Designing a minibinder against a CheY-like receiver domain

How can a small protein cover a greasy patch while also satisfying the acidic side chains around it? That was the problem at this site, where leucines, valine, phenylalanines and prolines lay beside glutamates and aspartates, whose charges are costly to bury without a partner. The target was the chemotaxis protein CheY, or a CheY-like receiver domain, from Pseudomonadota.

Target sequence: MFEGSKILVVEDNYLLAEVVCEFVLDCGMEPIGPASGVETGLVYARQAPLDGALLDINLDDRFCFPICAMLAQRSIPFAFLTGYSHLSLIPQAYRHVPLVAKPFDPDELKGVIHNMLDGRRDGPLVRAASSIARLAAVS

The starting binder, 69 residues long: HLSKEEIEEVLYNMAYILYHRDNGGKGEFPPFSGDAYSKFYNPETGEFKIKLSERSKEKYRRFLRLVEQ

Predicted complex (target, then binder):
């Protein structure tokens, strides 16, 4: 049961942050933040009661990986929301982390969130072929 | 600032989420094609081209106003 889960959203674009928060609400969960950058994201990652996090990899010329390190220290699972061009930038330590390419399918993102929350233990990387194909066609 | 294509992407995602919510999390929705601004909504008439609840229509209109700022 994941209803009421507290999900940190870290995204530097306020329009996309609004979309992701709306989706979290639609899942019956509570969006935390959203945080627009690495520094604000770290404040939440260090202190807030969280069940999981959704992180854009690229945050206004910085990468989300310091936030990942803090969340990992607290054993809080997370998933990436990212553009196709940033996939190669993921450090090996986080290549098992679930991700969704933008623009995303709500059913796919719901599946990633649930896998993330189930995967408070180690879990496989989850990616949808349709999202990858769609991202590649736009590129 | 978002590019024109990125704006189309966020409009598409908002419409998709609202449509899925209002239709029981099921149903077909058009794939992204880069024309979401005009695809789901007619700004001249205020009419929606997809089936949304009145609550979802109002949320989409508010989101659209944010996009247009």
């Amino acid at each position: 049961m994941f209803e009421g889960s507290k999900i940190l959203v870290v995204e530097d674009n306020y329009l996309l942050a609004e979309v992701v928060c709306e989706f979290v609400l639609d899942c019956g969960m509570e969006p935390i933040g959203p945080a627009s950058g690495v520094e604000t994201g770290l404040v939440y990652a260090r202190q807030a009661p969280l069940d999981g996090a959704l992180l854009d990899i690229n945050l206004d010329d910085r990468f989300c990986f310091p936030i990942c390190a803090m969340l990992a220290q607290r054993s809080i699972p997370f998933a990436f929301l990212t553009g196709y061009s940033h996939l190669s930038l993921i450090p090996q330590a986080y290549r098992h982390v679930p991700l969704v390419a933008k623009p995303f399918d709500p059913d796919e993102l719901k599946g990633v969130i649930h896998n993330m929350l189930d995967g408070r233990r180690d879990g496989p990387l989850v990616r949808a072929a349709s999202s990858i194909a769609r991202l590649a066609a736009v590129s | 600032h978002l590019s024109k294509e990125e704006i189309e992407e966020v409009l598409y995602n908002m419409a998709y989420i609202l449509y899925h919510r209002d239709n029981g999390g099921k149903g077909e929705f058009p794939p992204f094609s880069g024309d979401a601004y005009s695809k789901f909504y007619n700004p001249e008439t205020g009419e929606f081209k997809i089936k949304l609840s009145e609550r979802s229509k109002e949320k989409y209109r508010r989101f659209l106003r944010l996009v247009e700022q």

Nothing here was measured: the structures and effects on binding were all computed, and are best taken as plausible estimates. Each design was made from the best one so far, called the reference, and compared with it. The starting binder, which met the target mainly through its first and third helices, was the first reference.

1. We began with M14Q in the binder's first helix, where methionine lay against the target's Val19 and Glu22. The result was a large predicted loss, and the binder could no longer be placed reliably. Glutamine is similar in length, but its polar amide probably made a poor cover for Val19.

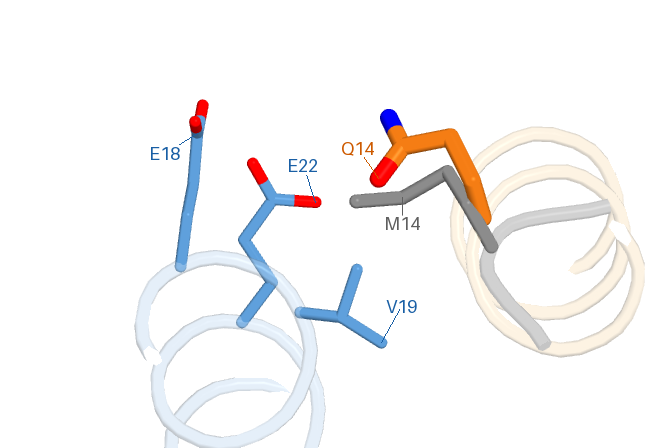
The M14Q swap, with the old side chain in gray, the new one in orange, and target Glu18, Val19 and Glu22 in blue. These views use one predicted model apiece and draw its polar contacts as dashes; only those that persist from model to model count as bonds in the text.

2. L66F changed a third-helix leucine that only grazed the target's Tyr14 and Leu15. This was expected to hurt. No dependable bound arrangement emerged, so crowding by the larger ring remained a guess.

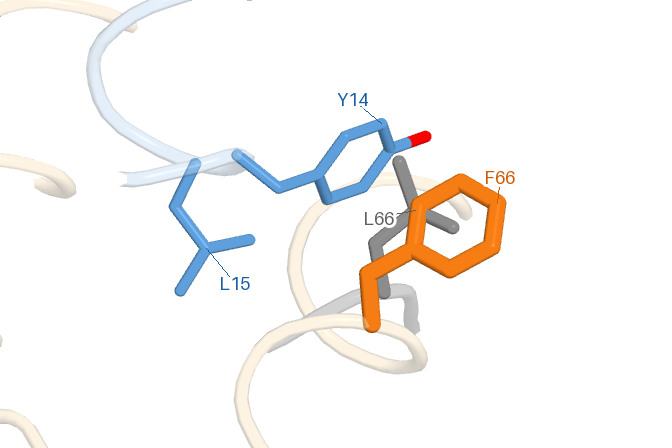
L66F beside target Tyr14 and Leu15.

3. N13G removed a first-helix side chain that rested on the target's Val19 and Pro103. The swap was expected to reduce affinity. Glycine kept only a faint touch on Val19, so it probably left a gap, and its flexibility may also have loosened the helix.

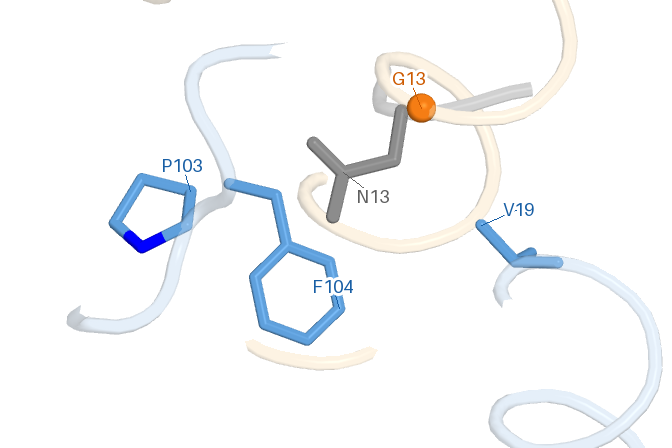
N13G with target Val19, Pro103 and Phe104.

4. I17S/K59Y altered both contact helices. The binder's Ile17 had touched target Val19 and Phe23, while its Lys59 formed a salt bridge with target Glu22. A large predicted loss followed, with the binder's placement left uncertain. A hydrophobic contact and a positive charge had gone together, and either could have been responsible.

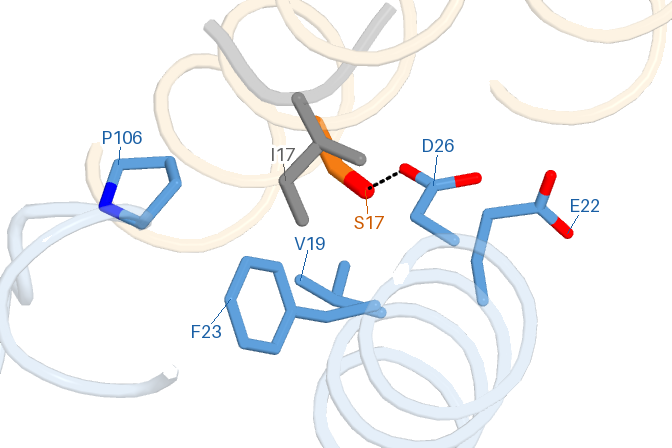
I17S among target Val19, Glu22, Phe23, Asp26 and Pro106.

5. I17V trimmed one carbon from that same isoleucine, which sat against target Val19 and Phe23. This design was expected to enhance affinity greatly, and it became the reference. Valine touched the target's Phe23 and Phe104, suggesting that a shorter, still hydrophobic side chain let the helix settle against both rings.

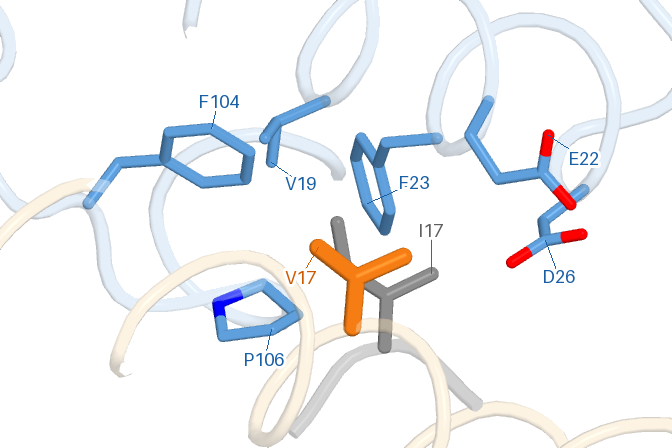
I17V with nearby target residues, including Val19, Phe23 and Phe104.

6. M14P/F63V replaced the binder's Met14, then touching target Glu18, Val19 and Glu22, and its Phe63, which covered target Leu15, Glu18 and Val19. The pair was expected to hurt badly, and it gave no trustworthy complex. Proline may have disrupted the first helix, and valine may have left a hollow beside the third, but their effects could not be separated.

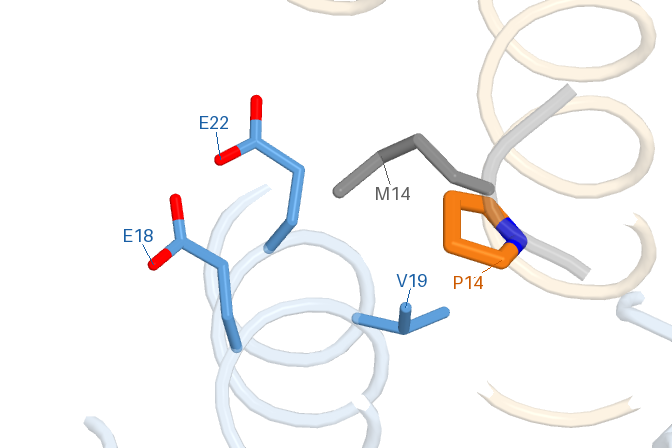
M14P laid onto the earlier design's pose, with target Glu18, Val19 and Glu22.

7. Y16R exchanged a first-helix tyrosine that hydrogen-bonded to target Asp105 and lay against both it and Pro106. Predicted affinity was essentially unchanged, so the reference kept tyrosine. Arginine formed a salt bridge with Asp105 and still touched Pro106, apparently trading one adequate polar interaction for another.

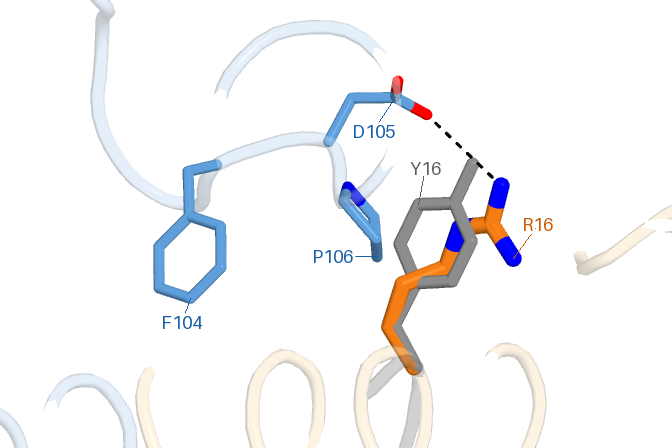
Y16R beside target Phe104, Asp105 and Pro106.

8. V10A/F63L shrank two binder side chains: Val10, on target Leu15 and Leu16, and Phe63, on target Leu15, Glu18 and Val19. The predicted loss was large. Alanine no longer reached Leu16, leucine missed Val19, and the binder's Tyr12 and Asn13 both left target Pro103. Thinner coverage of the hydrophobic patch was the likely cause, though neither swap could be singled out.

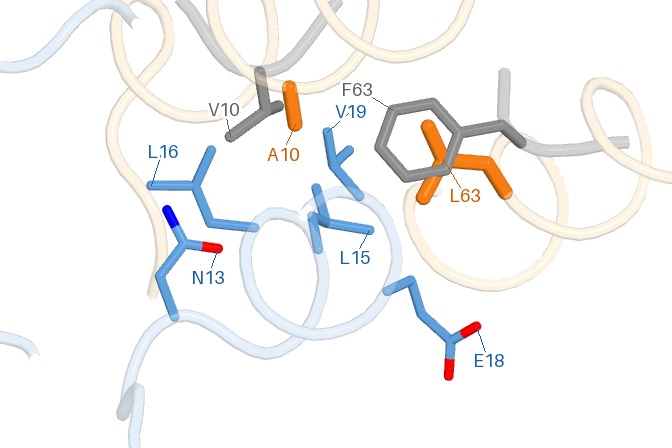
V10A/F63L with target Asn13, Leu15, Leu16, Glu18 and Val19.

9. H20Y replaced a first-helix histidine that touched target Pro106 and hydrogen-bonded to Asp107. The prediction hardly moved, and the reference stood. Tyrosine kept those interactions and added packing against target Phe23 and Asp107. Meanwhile, binder Asn13 left target Val19 and binder Met14 left target Glu18, which may have cancelled any benefit.

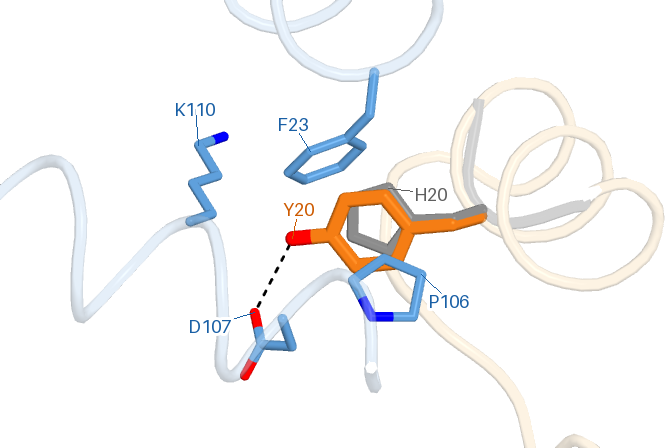
H20Y near target Phe23, Pro106, Asp107 and Lys110.

10. L18Y put an aromatic ring in place of a first-helix leucine that just brushed target Glu22. It was expected to reduce affinity. Tyrosine made fuller contact with Glu22, but the binder's Lys59 lost its packing there and its salt bridge to target Glu18. The new contact seemed to come at the expense of more useful ones.

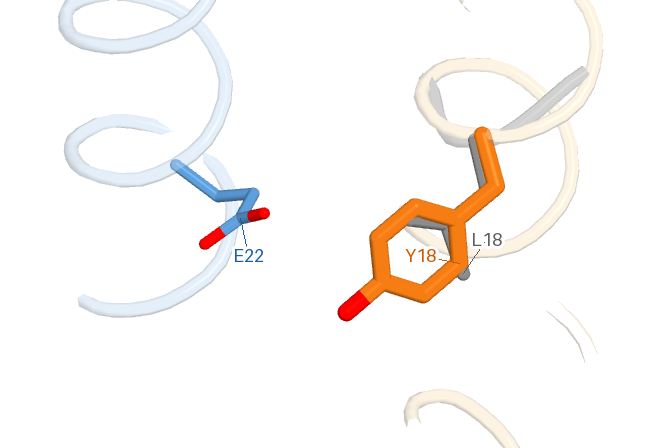
L18Y beside target Glu22.

11. E9P changed a first-helix glutamate in glancing contact with target Pro103. The outcome was a predicted loss. Proline touched Pro103 just as lightly, while the binder's Asn13 and Met14 lost contact with target Val19 and Glu18, respectively. Because proline lacks a backbone amide hydrogen, it may have distorted the helix.

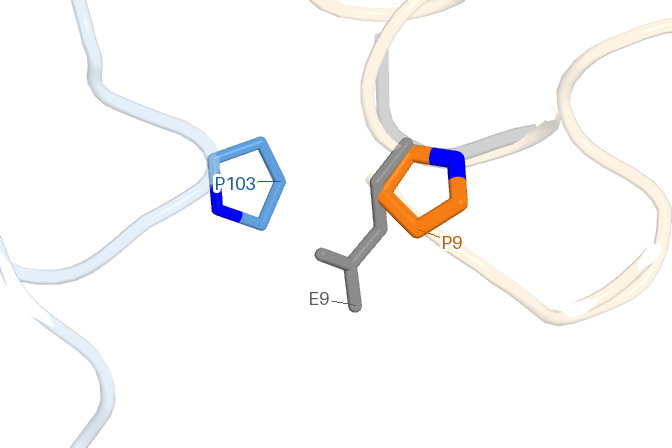
E9P next to target Pro103.

12. L18F returned to the binder leucine at the fringe of target Glu22. This swap was expected to hurt. Like tyrosine, phenylalanine leaned on Glu22, and the binder's Lys59 gave up the same interactions. That pointed away from tyrosine's hydroxyl and toward disturbance of the neighbouring charge pairs.

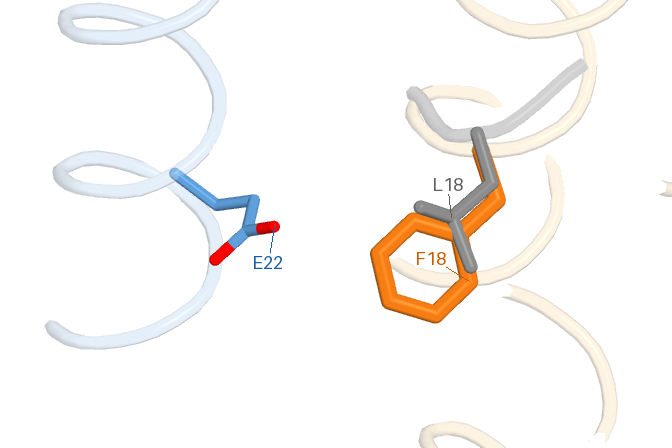
L18F beside target Glu22.

13. E9L/F32L changed two binder residues near target Pro103: Glu9, which skimmed it, and the loop residue Phe32, which rested on it. The design was expected to reduce affinity sharply. Leu9 now lay against Pro103, but Leu32 had no lasting target contact, and the binder's Tyr12 and Asn13 lost Pro103 as well. With binder Tyr12 now reaching target Pro106, the helix appeared to have shifted, through either swap or both.

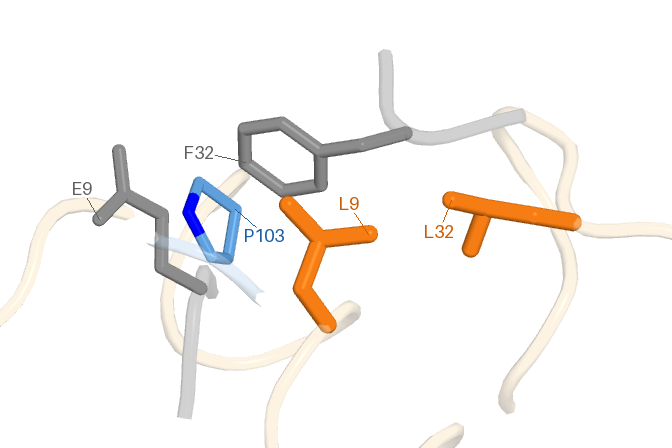
E9L/F32L around target Pro103.

14. V17M lengthened the binder side chain that met target Phe23 and Phe104. A large predicted loss resulted. Methionine touched target Glu22 and Phe23 but not Phe104, and the binder's Arg21 lost its salt bridge to target Asp26. Being hydrophobic was apparently not enough here, as the side chain also needed to be compact.

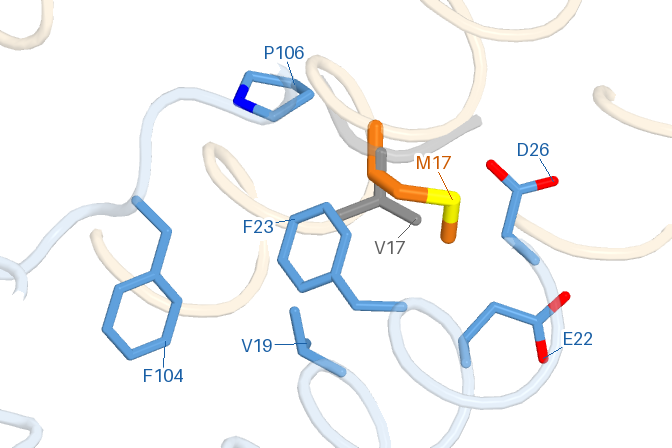
V17M with target residues including Glu22, Phe23, Asp26 and Phe104.

15. K59R exchanged the third-helix lysine, which by then formed salt bridges with target Glu18 and Glu22. It was expected to help, and Arg59 joined Val17 in the reference. Arginine kept both bridges and the packing against Glu22, while binder Met14 lost contact with Glu18. The contacts alone did not explain the gain, although arginine's broader charged group may have spanned the two acids more comfortably.

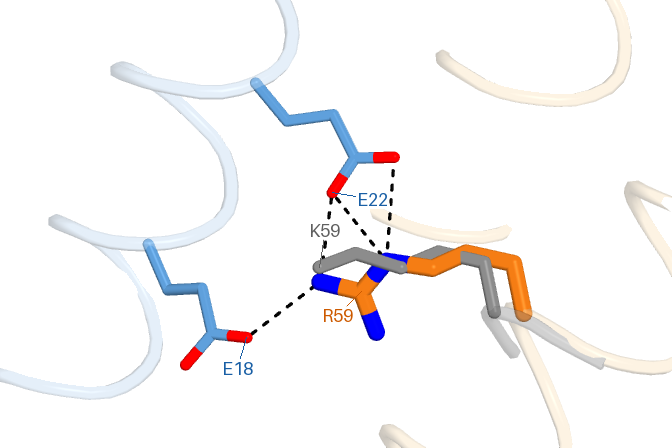
K59R with target Glu18 and Glu22.

16. L18R placed a positive charge where the binder's leucine lightly met target Glu22. The predicted loss was large. Arg18 did form a salt bridge with Glu22, but the binder's Arg21 lost its own bridge and packing there. The newcomer probably competed for an acid that was already well served.

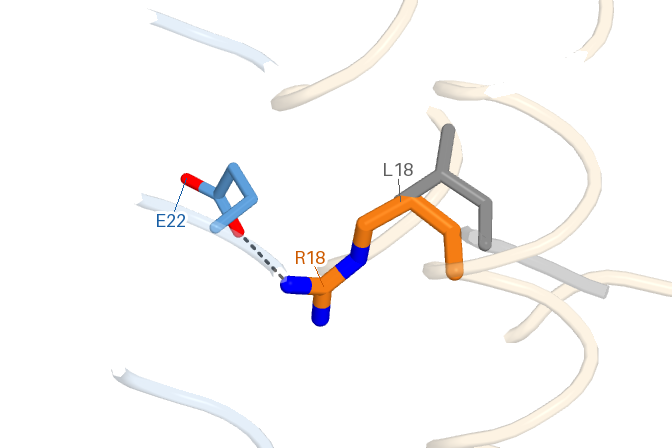
L18R beside target Glu22.

17. V10Q replaced the first-helix valine that sat on target Leu15 and Leu16. It was expected to hurt considerably. Glutamine kept only Leu16, and the binder's Asn13 lost both its contact with target Pro103 and its hydrogen bond to the Phe104 backbone. New contacts with target Asp26 appeared farther along the helix, suggesting that a longer, polar side chain fitted the leucine patch poorly and displaced the binder.

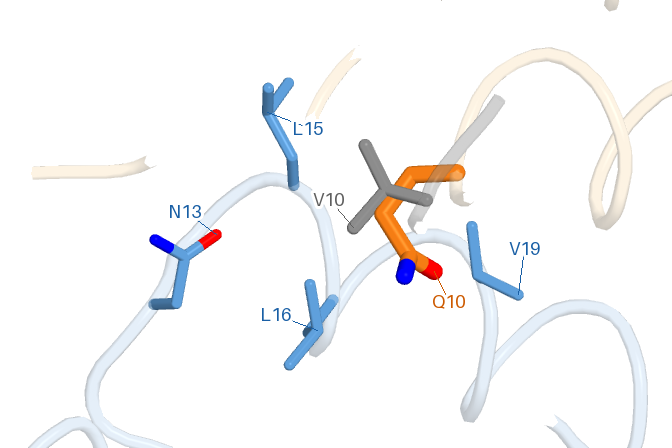
V10Q among target Asn13, Leu15, Leu16 and Val19.

18. H20Y/V67A changed the binder's His20, which met target Pro106 and Asp107, and its third-helix Val67, which touched target Leu15. The pair brought a predicted gain, and both swaps entered the reference. Tyrosine kept the hydrogen bond to Asp107 and lay against target Phe23, Pro106 and Asp107, while alanine still reached Leu15. H20Y alone had been neutral, but that was before Arg59 arrived, so the gain could have come from Ala67 or from the combination.

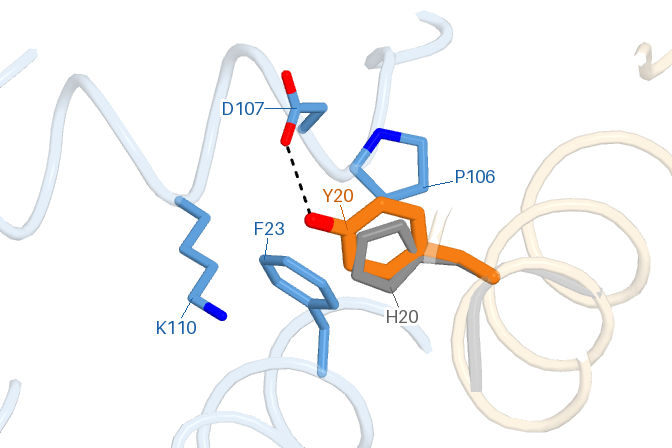
H20Y with target Phe23, Pro106, Asp107 and Lys110.

19. L18G removed the binder leucine that made only marginal contact with target Glu22. The swap was expected to reduce affinity. Glycine made no persistent contact, binder Arg21 lost its bridge to Glu22, and binder Ala67 left target Leu15, although binder Arg62 gained a bridge to target Glu18. Leucine may have served by steadying the helix and the charge pairs around it.

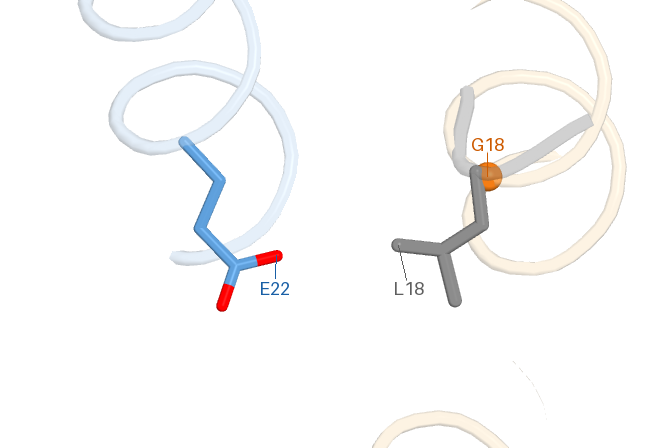
L18G beside target Glu22.

The best overall was design 18, which carried I17V/H20Y/K59R/V67A. It showed a large predicted gain over the start, and its interface was modelled with confidence.

Final sequence: HLSKEEIEEVLYNMAYVLYYRDNGGKGEFPPFSGDAYSKFYNPETGEFKIKLSERSKERYRRFLRLAEQ

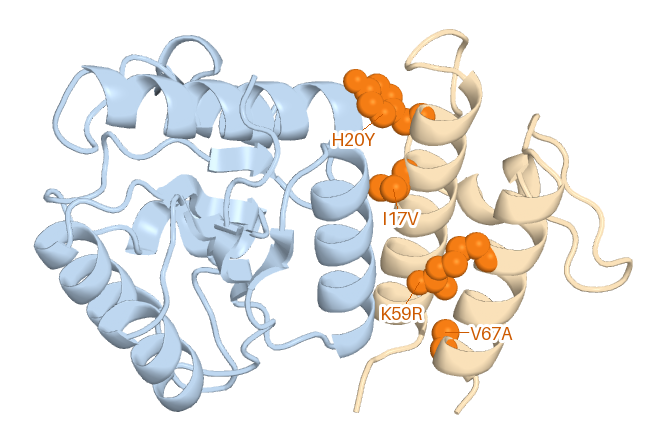
The whole final complex, with the target in pale blue, the binder in pale orange, and side chains that differ from the start as orange spheres.

So what did this target want? The predictions favored closely fitted hydrophobic side chains at the centre. The clearest case was a compact valine at binder position 17, against target Phe23 and Phe104. The binder's Val10, Met14 and Phe63 covered the target's Leu15, Leu16 and Val19, though Phe63 was never changed alone. At the edge of that patch, leucine was preferred to phenylalanine at binder position 66, and alanine sufficed at 67.

Around the centre, the predictions favored well-placed polar partners. The binder's Arg21 and Arg59 paired with the target's Glu18, Glu22 and Asp26. Binder Asn13 hydrogen-bonded to the backbone of target Phe104 and, with binder Phe32, covered target Pro103. Tyrosine or arginine at binder position 16 suited target Asp105, and tyrosine or histidine at 20 suited target Asp107.

The predictions argued against glutamine over the hydrophobic patch, a long side chain at binder position 17, and glycine or proline within the first helix. They also favored leaving the binder's Leu18 alone, since every replacement tried there, even one that added a contact, cost an existing salt bridge.